# Shaping a minibinder against a YCII-related protein

The target is a YCII-related domain-containing protein from Pseudomonadota. The binding site lies mostly on its beta strands and the loops beside them, and the binder is a 70-residue miniprotein. Every structure and binding effect described here is computed, and none is measured.

Target sequence: MLYASFARVRPDKVDKLQAWLAELMRRRAEVLESFRQEGTREEQAYLLPDGQGFVLVHITDADDSDQANAAYETSSLPIDIEHHAMLEECLAERLPLRPSYRCTAAGD

Starting binder: QDFFSEGIFESVANNFSGNPEYLAFLRELLPALERLYERLKRRGSDPEYIEQAAEVIEVVKRMIAEVEAQ

In silico complex, binder last:
């Protein structure tokens, strides 16, 4: 099943993040080892311009995204540790998704 | 203003797959991405960004189809 996440890129880190995504492409064998730990079949990352900045779109194909995220969060593989550090440095915040207004007529 | 900051997107890092709100999120996301794609084309943006937006649109369409098939 496909899963997506969105995060705003810090304005001064766009080039650094792009270089890291290219590095992942070069280190394919390490990426595939990470996928085996996660149960991931495919991962895609896109940088989309929005306003005066960029949004990173991460798309993962895995059977269980909770299991995949848990494996990634606890991984000791060098590439996963580097990936965590890179995202922490380059991403500003997760994009909030909130309705402008929501009203529910609940029985309570 | 930022297209993605208008309060219609949710990070899937919260893992809401299989949640009814996930389908509603995807259905709001798709037209938002289509508007971004059209804006990029009208402004003569870098062809690589236009193509990336188009590819994300196709992925989101597949996500919607997968959720609807459950």

In the starting model, the binder's second helix runs across target Leu2, Tyr46, Leu48 and Ile59. Its first helix meets target Phe6, Leu48 and Pro49, and its opening loop reaches target Asp50. Each round makes one or two swaps in the baseline, the best binder so far.

## The opening loop and the two helices

Round 1. What happens on changing aspartate 2 to glutamate and glutamine 52 to aspartate?

Prediction: The pair weakens binding. In the baseline, binder Asp2 sits near the like charge of target Asp50, while binder Gln52 rests on target Tyr46 and hydrogen-bonds to the target's Leu47 backbone. Glutamate keeps the negative charge, and aspartate lacks an amide to donate a hydrogen bond. Either could matter, but the variant cannot be placed reliably.

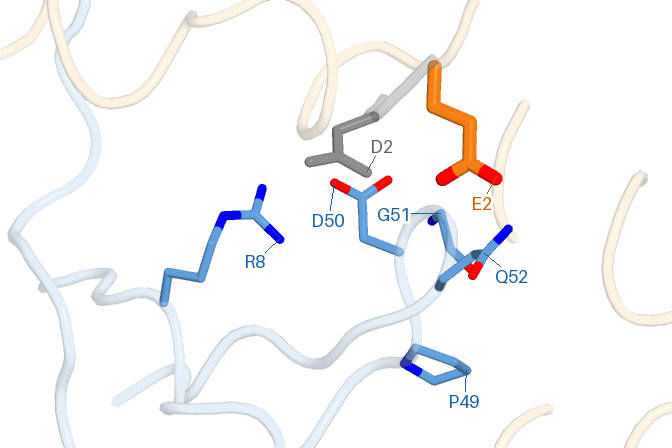
Aspartate 2 to glutamate near target Arg8, Pro49 and Asp50, with the old side chain gray, the new one orange and target residues blue. Dashes in these pictures mark polar contacts in a single prediction; the text follows the consensus of the predictions, so the two can differ.

Round 2. What about tyrosine 49 to tryptophan with alanine 53 to phenylalanine?

Prediction: This variant binds worse. On the binder's second helix, Tyr49 lies against target Pro49 and Phe54, and Ala53 just grazes target Leu48. Two larger side chains may crowd this patch, though their positions are uncertain.

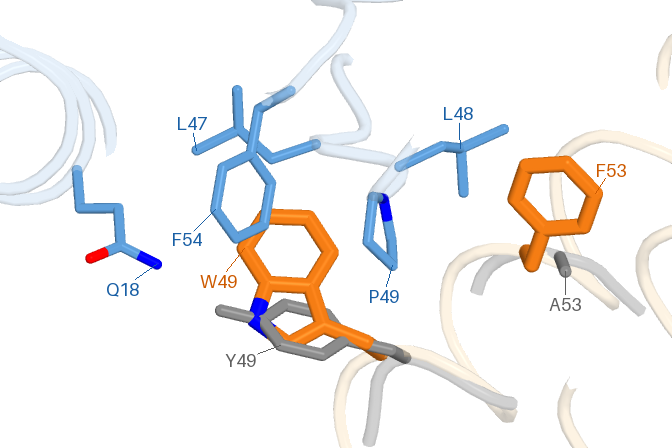
Tyrosine 49 to tryptophan and alanine 53 to phenylalanine, beside target Leu48, Pro49 and Phe54.

Round 3. How does isoleucine 8 to valine fare alongside leucine 40 to phenylalanine?

Prediction: It comes out behind. Binder Ile8, in the loop, has no lasting target contact, whereas Leu40, on the first helix, leans on target Pro49. A rigid ring might fit there less well than leucine, but the model offers no dependable pose and neither swap is isolated.

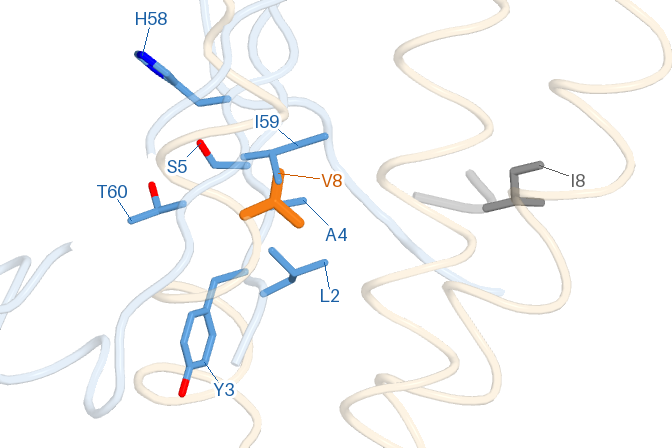
Isoleucine 8 to valine, overlaid on the earlier pose with target Tyr3, Ala4 and Ile59.

Round 4. What does serine 11 to methionine do?

Prediction: Computed affinity falls. Binder Ser11 only brushes target Leu95 and Leu97 from the loop. Methionine could in principle reach those leucines, but no trustworthy arrangement emerges, and the contacts leave the loss unexplained.

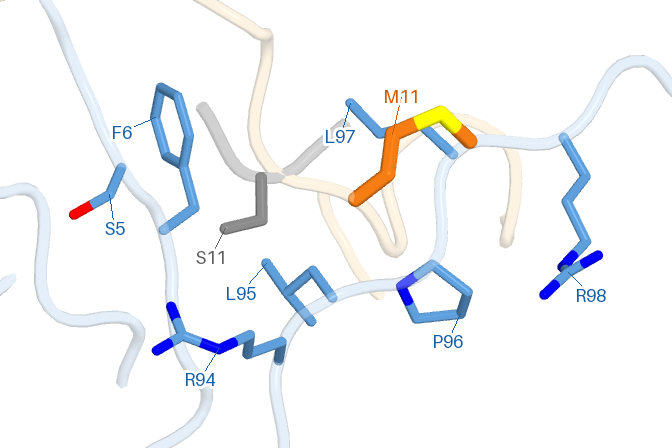
Serine 11 to methionine, with target Phe6, Leu95 and Leu97.

Round 5. And glycine 7 to glutamine?

Prediction: The swap weakens binding. Binder Gly7 has no steady partner on the target, and the variant's placement is unclear. Glycine allows backbone angles that other residues resist, so the loop may need that freedom here.

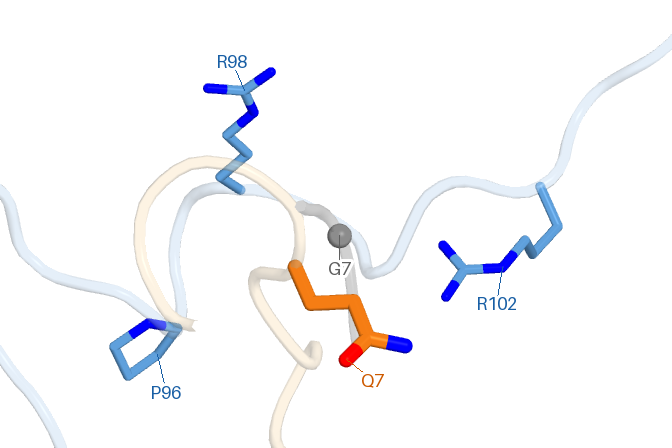
Glycine 7 to glutamine, with target Pro96, Arg98 and Arg102.

Round 6. What follows from glutamate 10 to valine plus valine 59 to tyrosine?

Prediction: The design binds worse. Binder Glu10 skims target Leu95, and binder Val59, on the second helix, nestles against target Ile59. Tyrosine may be too bulky for that aliphatic contact, although two swaps and an unresolved pose leave the cause open.

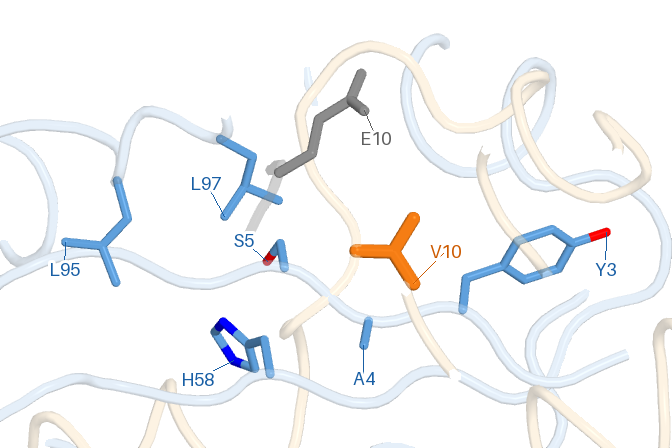
Glutamate 10 to valine, with target Tyr3, Leu95 and Leu97.

Round 7. What about valine 59 to alanine alone?

Prediction: It comes out behind, so the starting design remains the baseline. Alanine lacks the branches with which binder Val59 meets target Ile59, and the new pose is uncertain. Together with the tyrosine result, this suggests that a medium-sized hydrophobic side chain suits the position.

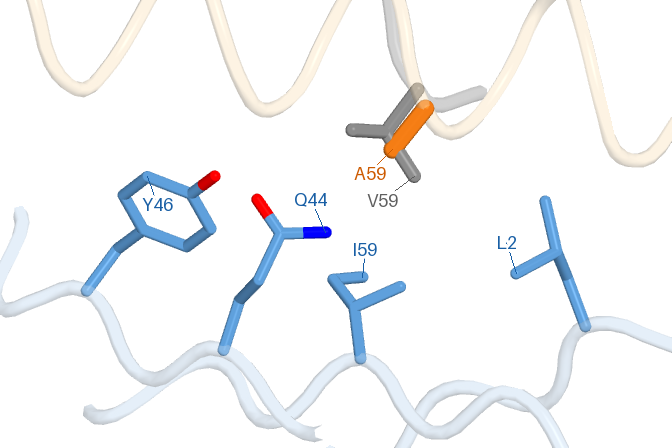
Valine 59 to alanine, beside target Leu2, Tyr46 and Ile59.

## The helical face around target Tyr46 and Leu48

Round 8. What comes of tyrosine 22 to glutamate with glutamine 52 to asparagine?

Prediction: Computed affinity rises sharply, and both swaps enter the baseline. Binder Tyr22, on the first helix, lightly touches target Leu2, Tyr3 and Ala4, while its replacement makes no steady contact. Binder Asn52 keeps the packing against target Tyr46 and the hydrogen bond to the target's Leu47 backbone, using a side chain one carbon shorter. The pose shifts. The shorter amide may draw the helix in, or removing the ring may let the binder settle differently, but the gain belongs to the pair.

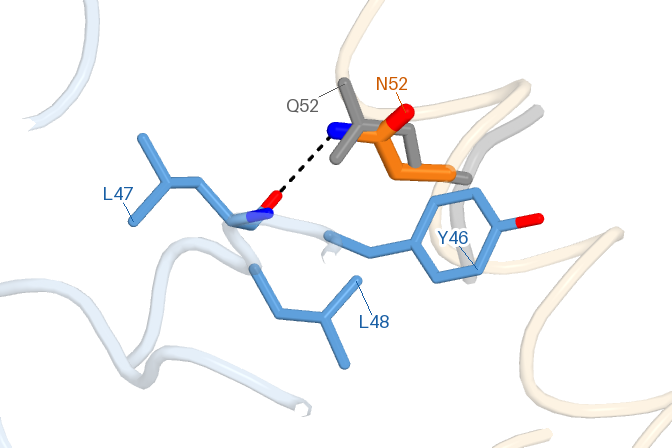
Glutamine 52 to asparagine, beside target Tyr46, Leu47 and Leu48.

Round 9. How do leucine 33 to isoleucine and arginine 62 to phenylalanine fare?

Prediction: They come out far behind. Binder Leu33 has only a glancing contact with target Leu48, and binder Arg62 lies against target Leu2. Isoleucine branches close to the backbone and suits helices less well, while phenylalanine lacks arginine's flexible reach. Both explanations are tentative, since the variant has no reliable pose.

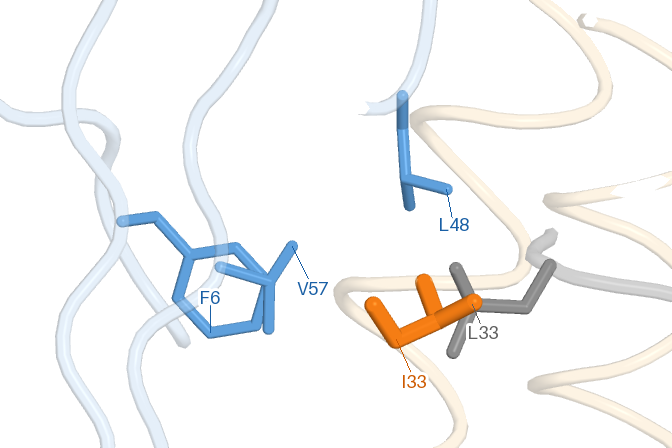
Leucine 33 to isoleucine, near target Phe6, Leu48 and Val57.

Round 10. What is the effect of glutamate 55 to leucine?

Prediction: Modelled binding weakens. Both side chains rest on target Tyr46 from the binder's second helix, but the pose moves. Glutamate hydrogen-bonds to that tyrosine in the starting design, though not in this baseline, so a polar neighbor may suit the ring's hydroxyl better than a purely hydrophobic one.

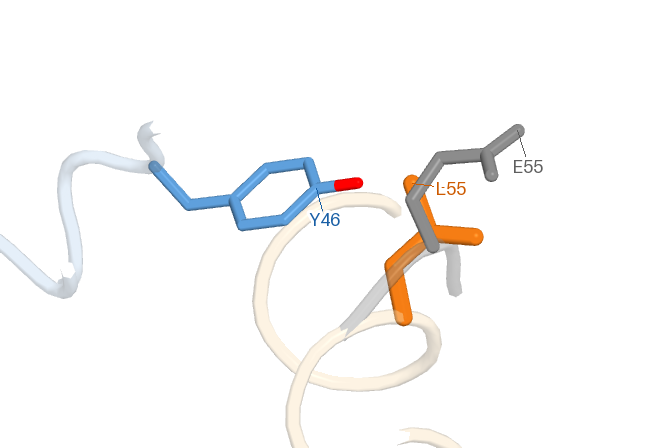
Glutamate 55 to leucine, against target Tyr46.

## The binder's loop and short strand

Round 11. What happens with phenylalanine 4 to leucine and isoleucine 8 to tyrosine?

Prediction: The variant binds far worse. Binder position 4 only grazes target Arg8 before and after, and position 8 holds no steady contact in either form. Yet the pose shifts, and binder Phe9 loses its packing against target Val55. The harm may therefore be indirect, through the shape of the loop.

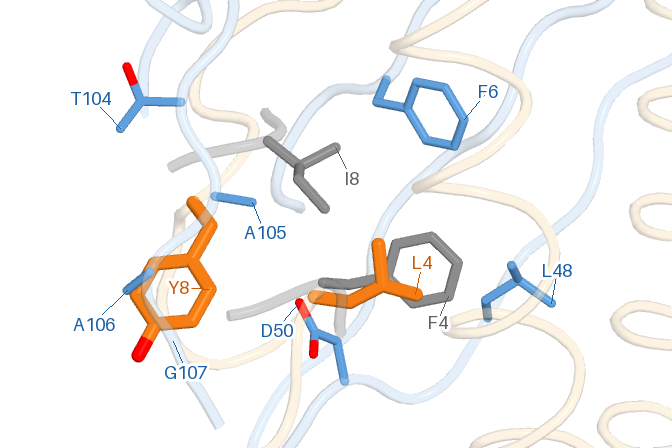
Phenylalanine 4 to leucine and isoleucine 8 to tyrosine, with target Phe6, Leu48 and Asp50.

Round 12. What does isoleucine 8 to tyrosine do by itself?

Prediction: Computed affinity falls steeply, and the binder can no longer be placed with confidence. This swap alone could thus account for the previous loss. Binder Ile8 has no consistent target contact, so its role may be to support the binder's own structure.

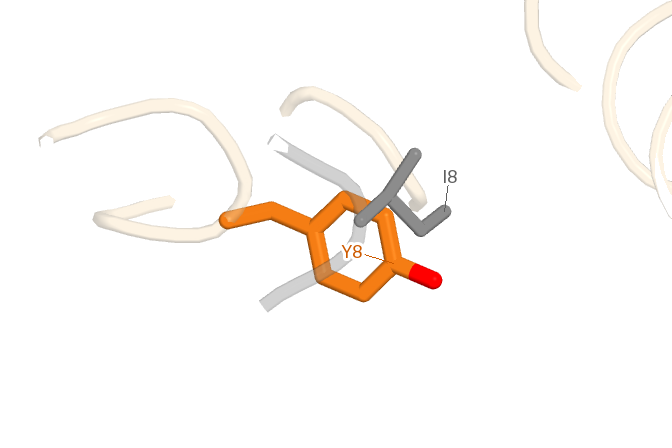
Isoleucine 8 to tyrosine, with no target residue near enough to draw.

Round 13. What about phenylalanine 16 to leucine with alanine 53 to glutamate?

Prediction: The pair greatly weakens binding. Binder Phe16, on the short strand, brushes target Leu2 and Tyr3, and binder Ala53 brushes target Leu48. With no dependable pose, one can only infer that losing the ring, or putting a charge beside a leucine, is costly. Both variants that enlarge position 53 lose, though each carries a second swap.

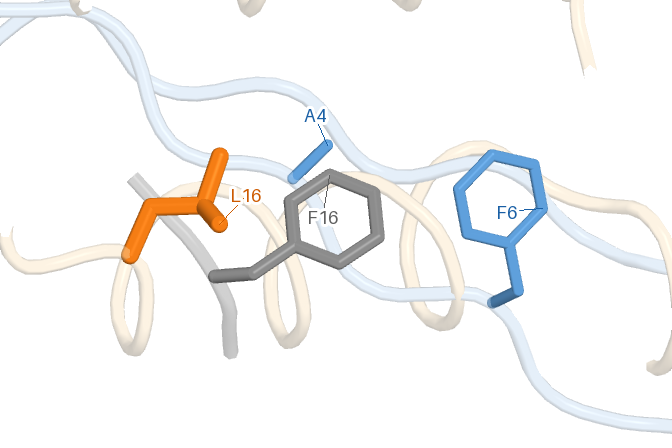
Phenylalanine 16 to leucine, near target Ala4 and Phe6.

Round 14. What results from valine 12 to aspartate and asparagine 14 to lysine?

Prediction: The design comes out ahead and becomes the baseline. Neither old residue holds a steady target contact. In the shifted pose, binder Asp12 forms a salt bridge and a backbone-to-backbone hydrogen bond with target Arg8 and packs against target Ala92, although it nears the like charge of target Glu93. Binder Lys14 pairs its backbone with that of target Phe6, and binder Ala13 now meets target Ala7. This pattern suggests that the binder is extending the target's sheet, with neither swap separately responsible on this evidence.

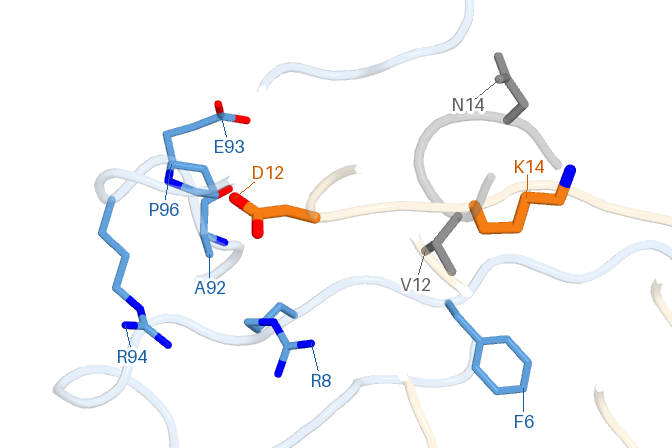
Valine 12 to aspartate and asparagine 14 to lysine, with target Phe6, Arg8, Ala92 and Glu93.

Round 15. How does serine 5 to alanine do together with serine 11 to phenylalanine?

Prediction: The variant binds much worse. Binder Ser5 hydrogen-bonds to target Arg8 and Asp50, whereas alanine, lacking the hydroxyl, keeps only a backbone bond to Asp50. Binder position 11 goes from no steady contact to a faint one with target Leu97. As the pose moves, binder Asp12 loses its backbone bond to target Arg8, and binder Ala13 leaves target Ala7. These losses plausibly outweigh Asp12's separation from target Glu93.

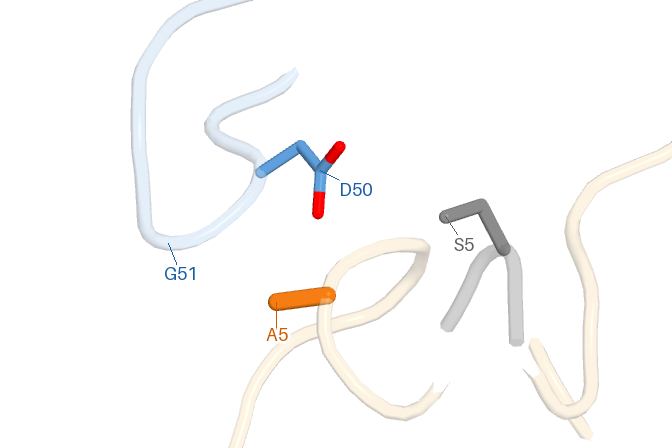
Serine 5 to alanine, beside target Asp50 and Gly51.

Round 16. What does lysine 14 to leucine change?

Prediction: It strengthens binding and is carried forward. The backbone hydrogen bond to target Phe6 persists. Elsewhere, binder Asp12 is no longer close to target Glu93, and binder Phe16 stops packing against target Ala4. Reduced repulsion may help, and leucine may suit the hydrophobic surroundings better than lysine, but it gains no clear contact of its own.

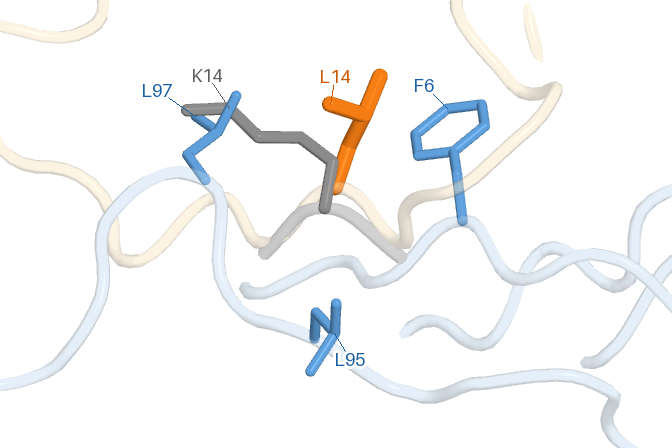
Lysine 14 to leucine, with target Phe6, Leu95 and Leu97.

Round 17. How does phenylalanine 4 to leucine fare alone?

Prediction: Computed affinity falls, and the baseline stands. Here binder Phe4 lies against target Phe6 and Val55. Leucine gives up both contacts and merely skims target Arg8 and Asp50, suggesting that this patch calls for the ring's reach and broad face.

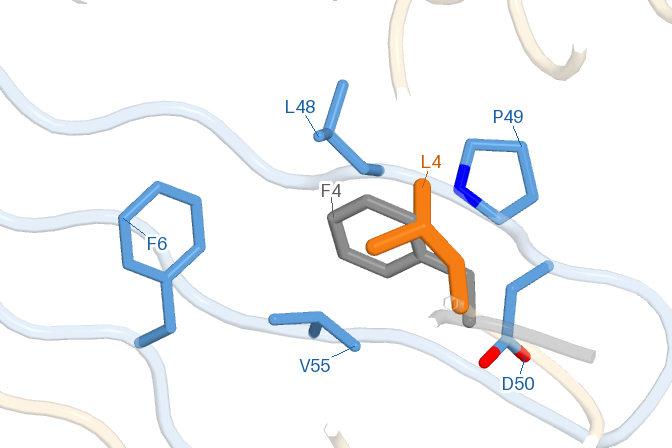
Phenylalanine 4 to leucine, near target Phe6, Asp50 and Val55.

## The whole interface

The best design is the one from round 16, which has a confidently modelled interface and is predicted to bind far better than the start. Its net swaps are valine 12 to aspartate, asparagine 14 to leucine, tyrosine 22 to glutamate and glutamine 52 to asparagine.

Final binder: QDFFSEGIFESDALNFSGNPEELAFLRELLPALERLYERLKRRGSDPEYIENAAEVIEVVKRMIAEVEAQ

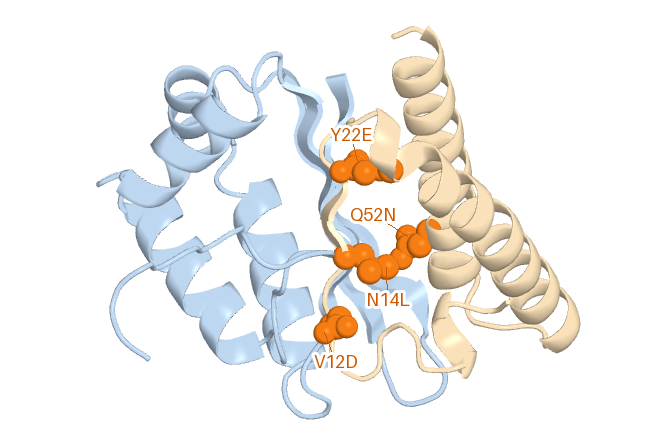
The final complex, with the target pale blue, the binder pale orange and side chains that differ from the start as orange spheres.

What does this target want from a binder?

The predictions favor hydrophobic cover over the target's strands. Binder Phe4 and Phe9 set aromatic rings against target Phe6 and Val55. Binder Leu29, Leu36, Leu40, Tyr49 and Val56 together cover target Phe6, Tyr46, Leu48, Pro49 and Phe54, and the medium-sized binder Val59 meets target Ile59. The long side chains of binder Arg62, Met63 and Glu66 gather around target Leu2.

They also favor hydrogen bonds to the target's backbone. Binder Leu14 and Phe16 pair as a strand with target Phe6 and Ala4, with leucine preferred to lysine at 14. A short amide at binder position 52 bonds to target Leu47, and binder Glu66 bonds to target Leu2. Binder Asp12 and Glu22 arrive in favorable pairs, as Asn52 does, but neither is among the final design's firm contacts.

The predictions count against replacing binder Gly7 with glutamine, shrinking Phe4 or Val59, and placing tyrosine at 8, methionine at 11 or leucine at 55. Paired swaps suggest, less firmly, keeping the hydroxyl of binder Ser5 and a small residue at 53. Added bulk is no sure gain here, even at positions that hardly meet the target.